Engineer: The target is a DUF3786 domain-containing protein from Bacillota.

Target sequence: MLIKKYKLKNDHAYLYLNYIGTEYRISRSDGSIEYMAEGIWKICKEYTIVMTIYDLLCYSEDKTLPPLTGQWQPVTRFIPTGSSPSGDVFTPKYEAAFSGKVNAVSQACLCLGGKLQKQLAGADLTFEMPVMGDFSVLFQFWDADEEFPAKILLLWDKVSLSYLHFETTFYLQGDLLETILQKINA

Starting minibinder: MELSDEELSDLEKKDLKIFKKNYIKLYKKQYKKYKKKADDGGESEAKIYALILEKLNKKFMKML

Folding the sequences together gives this model.
């Protein structure tokens, strides 16, 4: 059951969930998704958010979700080399936007329920970021220096494709980075 | 009112059917948008989004 797999709250009218640290509800009558803003439920119009939430819920049907292992890998490890779009096609916008803002990025991640991890691979920030229920992704950020521009890397637990289709990882990546950016600019 | 596990499972099956149907409707809208952008301007980002949508729709249709 979804409610047990993702620890969802529910009533007769709605399912309630957190997605990337933000509260949403889903109408049981028509499937519309709303987010909480300033005490009011508003229709979520971000199609990548809506499609990712649907995939996480629907893909879990008739499956047992494995616990995360803590073994983090780039998304390219799930597929043969050269058989998918580049995993970094969506990061340049956010690398530019986060440059010079390490402390703001860190506070945004914390506000979204991120858990700061010990330094890995020389990154300025390593956060385990909640997605839904016990599913999480690892966010790494290197700030720009004299030699290199800012860099973002997302890492995925080796069992992540038990939670969502591979292609949905591109939506989730964009949703995560945009949500962090909005928290910085709030 | 407490529902049995069987009753909750039946409600959940109804929920998932609605979500799959809505996913497909949203796919059709978004694919048309990004396909047009890719054809008109050749934006590499729009081409990638159209490909993602096409592949996901095929996978979601198999879950129906």
């Amino acid at each position: 059951m979804l409610i047990k797999k993702y620890k969802l709250k529910n009533d007769h009218a709605y399912l309630y969930l957190n997605y990337i640290g933000t509260e949403y509800r889903i109408s049981r009558s028509d499937g519309s998704i709303e987010y909480m803003a300033e005490g009011i439920w508003k229709i979520c119009k971000e199609y990548t958010i809506v499609m990712t939430i649907y995939d996480l819920l629907c893909y879990s049907e008739d499956k047992t979700l494995p616990p995360l292992t803590g073994q983090w890998q780039p998304v390219t490890r799930f597929i043969p080399t050269g058989s998918s779009p580049s995993g970094d096609v969506f990061t340049p916008k956010y690398e530019a936007a986060f440059s010079g803002k390490v402390n703001a990025v860190s506070q945004a991640c914390l506000c979204l329920g991120g858990k700061l991890q010990k330094q890995l691979a020389g990154a300025d920030l390593t956060f385990e970021m909640p997605v839904m229920g016990d599913f999480s992704v690892l966010f790494q950020f290197w700030d720009a220096d004299e030699e290199f521009p800012a860099k973002i890397l997302l890492l995925w637990d080796k069992v992540s494709l038990s939670y969502l289709h591979f292609e949905t990882t591109f939506y989730l990546q964009g949703d995560l980075l945009e949500t962090i950016l909005q928290k910085i600019n709030a | 009112m407490e529902l049995s596990d069987e009753e909750l499972s039946d409600l959940e099956k109804k929920d998932l059917k609605i979500f799959k149907k809505n996913y497909i409707k949203l796919y059709k809208k978004q694919y048309k948008k990004y396909k047009k952008k890719a054809d008109d301007g050749g934006e590499s980002e729009a081409k990638i989004y159209a490909l993602i949508l096409e592949k996901l729709n095929k996978k979601f249709m198999k879950m129906l």

Analyst: All structures and binding changes here are computed predictions, not measurements.

Engineer: Binder D15, in the first helix, forms a salt bridge with target R28. Does D15P weaken predicted binding?

Analyst: Yes, greatly. Proline still touches R28, and binder L11 gains a backbone hydrogen bond to it, but the salt bridge is gone. Proline also lacks an amide hydrogen, so it probably strains the helix.

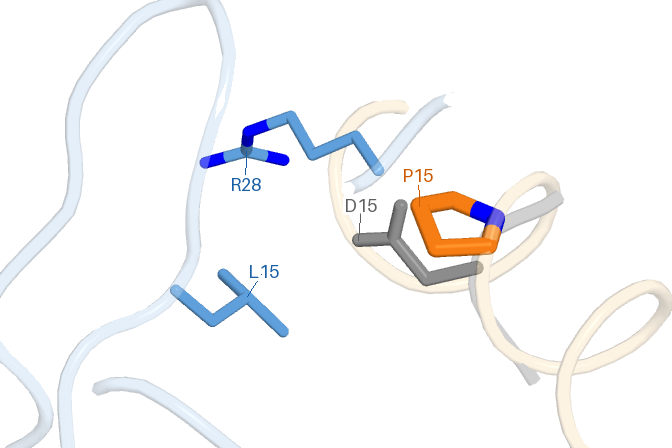
D15P beside target L15 and R28, with the old side chain gray, the new one orange and target residues blue. In every panel, a dashed line is a polar contact in that particular model; the discussion ignores those that don't recur across predictions.

Engineer: Binder N22 hydrogen-bonds to target Y54 and the D30 backbone, while binder Y34 rests on target Y47. Rate N22V/Y34V: helps, hurts, or neutral?

Analyst: It hurts predicted binding badly. V22 touches Y54 but makes neither hydrogen bond, V34 leaves the interface, and binder L26 loses target Y47 and M51. Both the polar and packing losses may contribute.

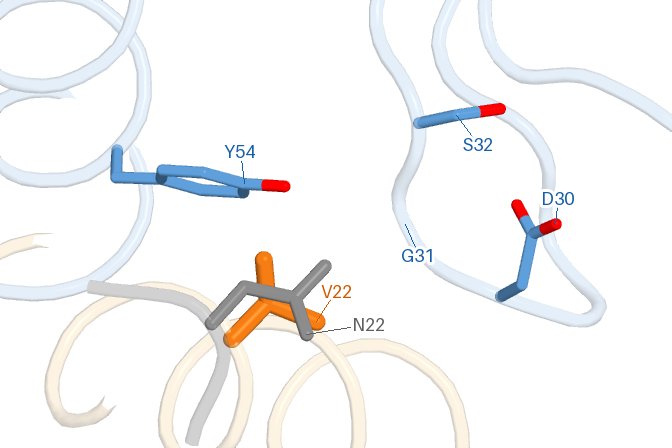
N22V near target D30, G31, S32 and Y54.

Engineer: Binder L8 touches target M1, and binder F19 nestles among target L15, I26, G31, Y54 and L57. Would L8Q/F19E bind better or worse than the parent?

Analyst: Worse, in the prediction. Q8 shifts to target I3, and E19 keeps only Y54. Putting a charge into a largely hydrophobic pocket is the likelier cause, though this step doesn't separate the mutations.

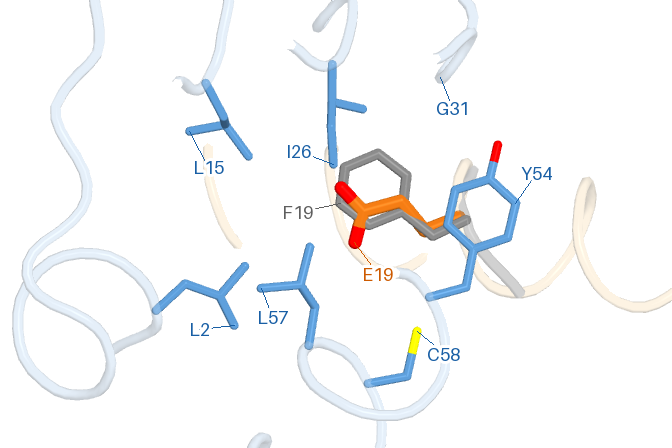
F19E among target L15, I26, G31, Y54 and L57.

Engineer: In the second helix, binder Y49 lies against target F90 and Y171. Is Y49I an improvement or a regression?

Analyst: A predicted improvement, so it becomes the parent. I49 keeps F90 and gives up Y171. A compact aliphatic side chain may fit more easily here, but the contacts alone don't explain the gain.

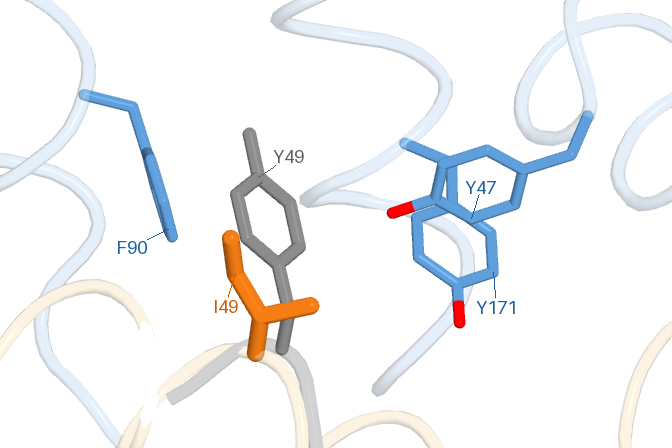
Y49I with target Y47, F90 and Y171.

Engineer: Binder K59 touches target H165 and forms a salt bridge with target E167. Does K59M weaken binding?

Analyst: No, predicted binding looks unaffected, and the parent keeps lysine. Methionine retains H165 but loses E167. The salt bridge may be worth little, or new packing elsewhere, such as binder L53 against target Y171, may compensate.

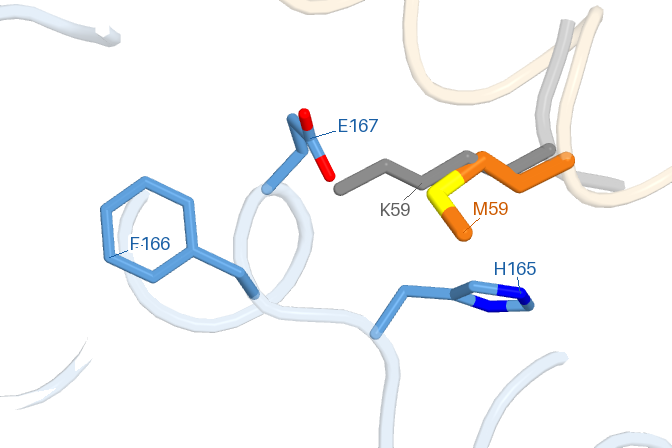
K59M beside target H165, F166 and E167.

Engineer: Binder F19 occupies its hydrophobic pocket, and binder E45 contacts target F90. Does F19V/E45A help, hurt, or make no difference?

Analyst: It hurts modelled binding severely. V19 reaches only target Y54 and C58, A45 has no stable contact, and binder I48 and I49 both lose F90. Valine is probably too small for the pocket, although the loosening around F90 could matter too.

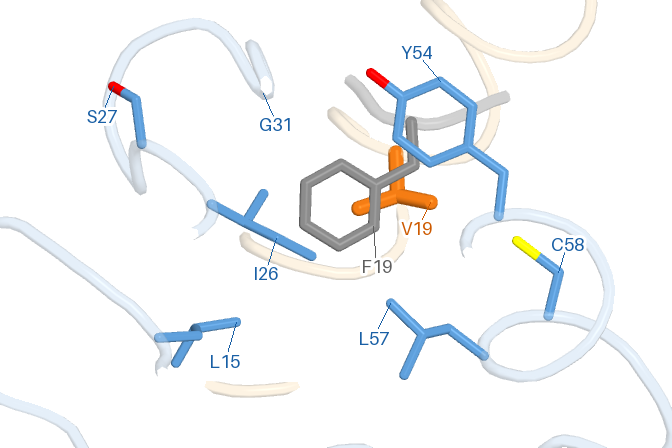
F19V among target L15, I26, Y54, L57 and C58.

Engineer: Binder Y34 leans on target Y47, while binder K37 has no lasting target contact. Would Y34F/K37R bind better or worse than the parent?

Analyst: Neither; the prediction is about the same, so the parent stands. F34 still meets Y47, and R37 stays off the interface. That suggests the hydroxyl at position 34 is dispensable.

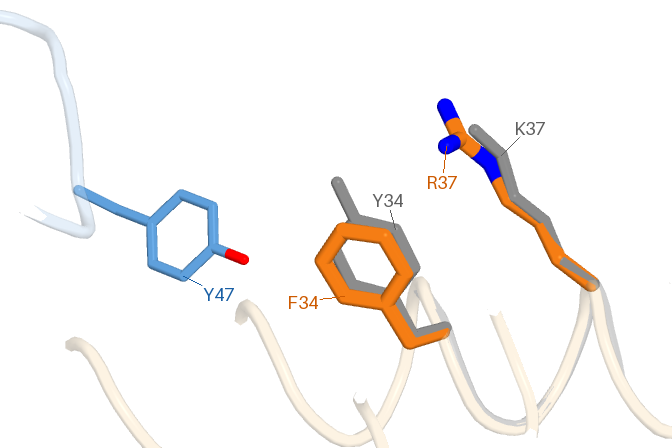
Y34F/K37R with target Y47.

Engineer: Binder F60 sits against target C58. For binding, is F60Y an improvement or a regression?

Analyst: Neither; it is predicted to perform on par and isn't kept. Tyrosine holds C58 and adds target D55 and H165. The site seems to accept either ring, with no evident reward for the added contacts.

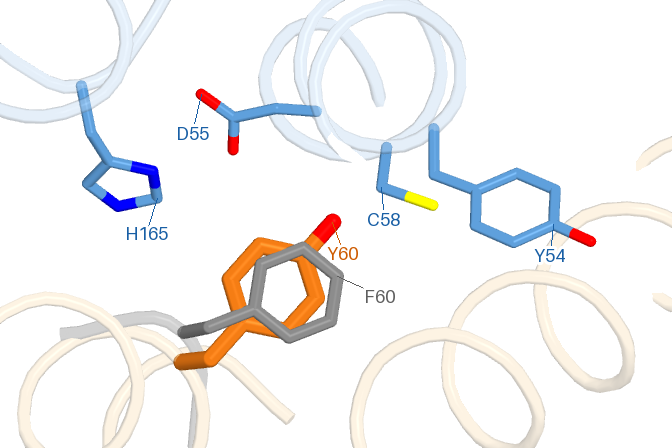
F60Y near target D55, C58 and H165.

Engineer: Binder L56 is tucked against target H165, E167 and Y171. Does L56R weaken binding?

Analyst: Yes, the model says it does. Arginine finds no stable partner, and binder I52 loses target F90 and Y171. Despite the nearby glutamate, this spot appears to need nonpolar packing more than a positive charge.

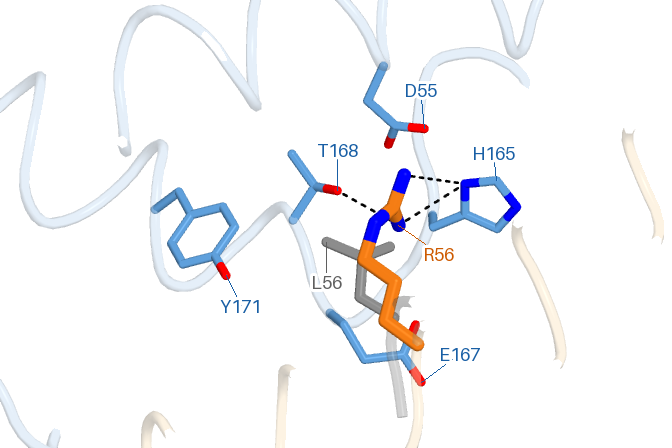
L56R near target H165, E167 and Y171.

Engineer: Binder L51 touches target P85. How does L51E rate: helpful, harmful, or neutral?

Analyst: Neutral for predicted binding, and leucine stays. Glutamate makes no persistent target contact, so the touch on P85 is probably peripheral.

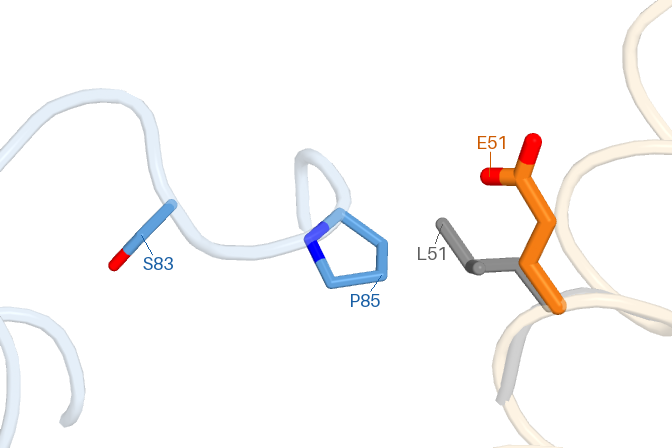
L51E beside target S83 and P85.

Engineer: Binder D15 pairs with target R28, and binder Y34 meets target Y47. Would D15V/Y34M bind better or worse than the parent?

Analyst: It is expected to bind worse. V15 touches R28 without a salt bridge, and M34 loses Y47. Both losses echo earlier unfavorable steps, so the missing charge, the missing ring or both could be responsible.

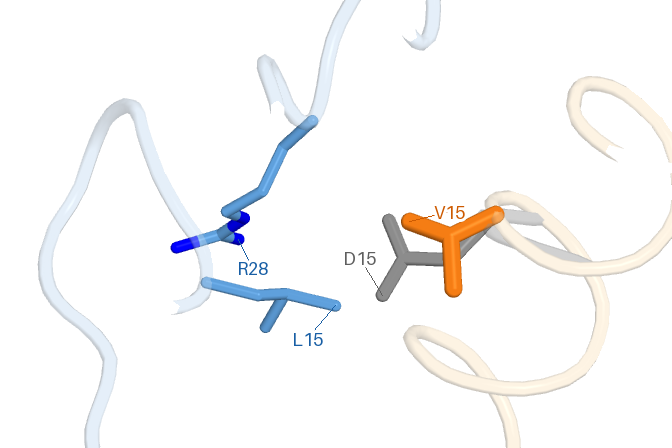
D15V with target L15 and R28.

Engineer: Binder I18 contacts D30 in a target loop. Is I18M an improvement or a regression?

Analyst: Neither; computed binding is on par, and the parent is unchanged. Methionine stretches along target R28, S29, D30 and G31. More nonpolar contact with such a polar loop may simply offer little.

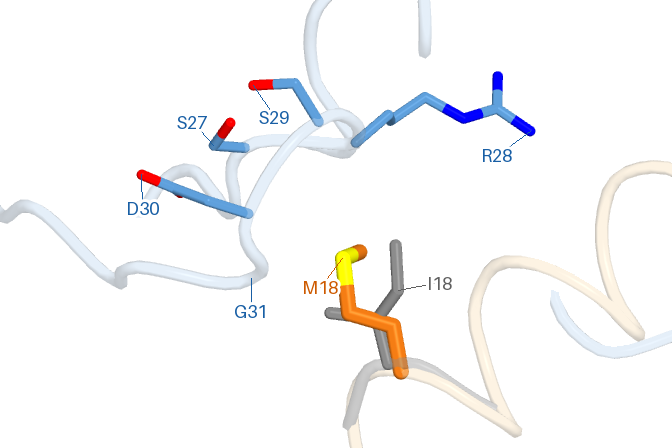
I18M alongside target R28, S29, D30 and G31.

Engineer: Binder E12 hydrogen-bonds to the backbone of target L2 and I3, and binder Y23 presses on target M51 and Y54. Does E12D/Y23K weaken binding?

Analyst: Yes, predicted binding drops. D12 keeps the bond to L2 but loses the one to I3, presumably because aspartate is shorter. K23 retains both neighbors and adds a salt bridge to target D55, while binder L53 loses M51. The new charge pair apparently can't offset the shorter reach, the lost ring, or both.

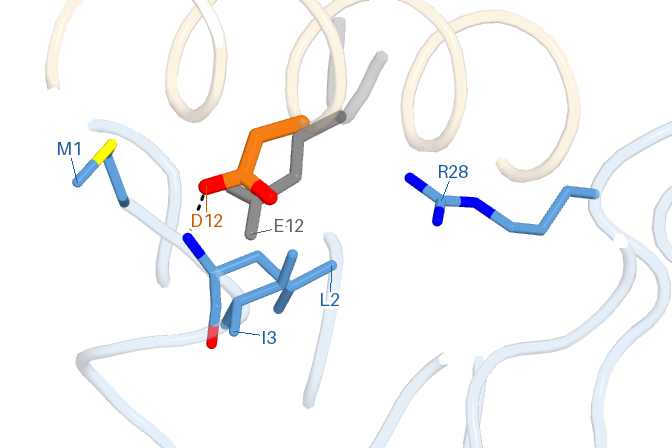
E12D near target M1, L2, I3 and R28.

Engineer: Binder Y23 contacts target M51 and Y54, while binder K55 touches target E167 and hydrogen-bonds to the target S83 backbone. Rate Y23F/K55R: helps, hurts, or neutral?

Analyst: It helps predicted binding, and both mutations join Y49I in the parent. F23 and R55 keep the same partners, so the contacts don't reveal why. Phenylalanine may avoid burying a hydroxyl, or arginine may offer better hydrogen-bond geometry, but neither can be credited alone.

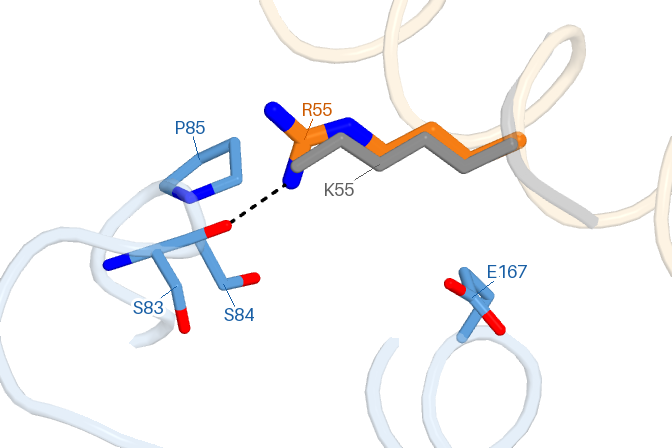
K55R with target S83, S84, P85 and E167.

Engineer: Binder E12 bonds to the backbone of target L2 and I3, and binder L51 rests on target P85. Would E12D/L51V bind better or worse than this parent?

Analyst: Worse, by prediction, so it is dropped. D12 again loses the I3 hydrogen bond, and V51 no longer reaches P85. Since L51E loses P85 harmlessly, E12D is the likelier cause, though it is never tested alone.

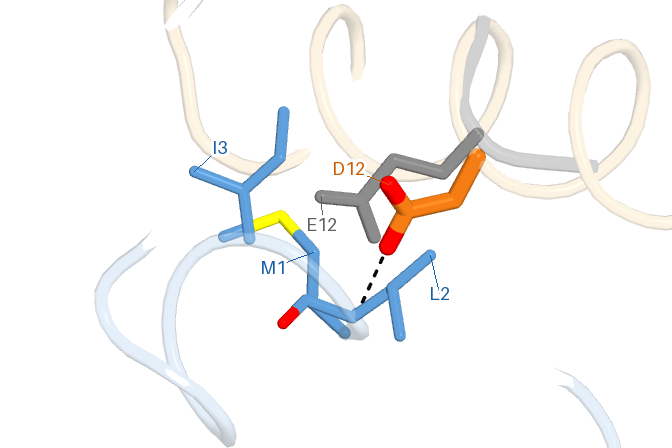
E12D beside target M1, L2 and I3.

Engineer: Which design comes out best overall?

Analyst: Y23F/Y49I/K55R, which is predicted to bind far better than the start and has a confidently modelled interface.

Final sequence: MELSDEELSDLEKKDLKIFKKNFIKLYKKQYKKYKKKADDGGESEAKIIALILERLNKKFMKML

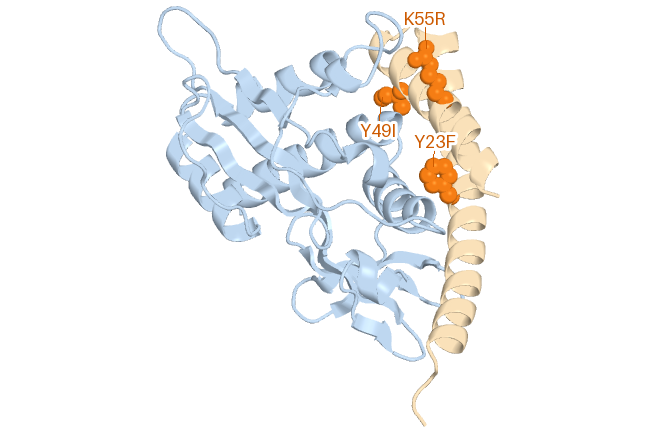
The final complex, with the target pale blue, the binder pale orange and the Y23F/Y49I/K55R side chains as orange spheres.

Engineer: What does this target want from a binder?

Analyst: On the binder's first helix, the predictions favor a large hydrophobic ring at 19 for the pocket around target L15, I26, Y54 and L57. Around it they favor polar anchors: glutamate at 12 to reach the target's N-terminal backbone, aspartate at 15 for target R28, and asparagine at 22 for target D30 and Y54. Aromatic residues suit binder positions 23 and 34. Much of this evidence comes from paired mutations, so individual contributions are uncertain.

On the second helix, they favor isoleucine at 49 against target F90, leucine at 56 against target H165, E167 and Y171, and arginine at 55 in combination with binder F23.

They argue against proline at 15, a charged or small residue at 19, a shorter acid at 12 and arginine at 56. Binder positions 18, 51, 59 and 60 each tolerate a substitution, but extra contacts alone don't ensure better predicted binding.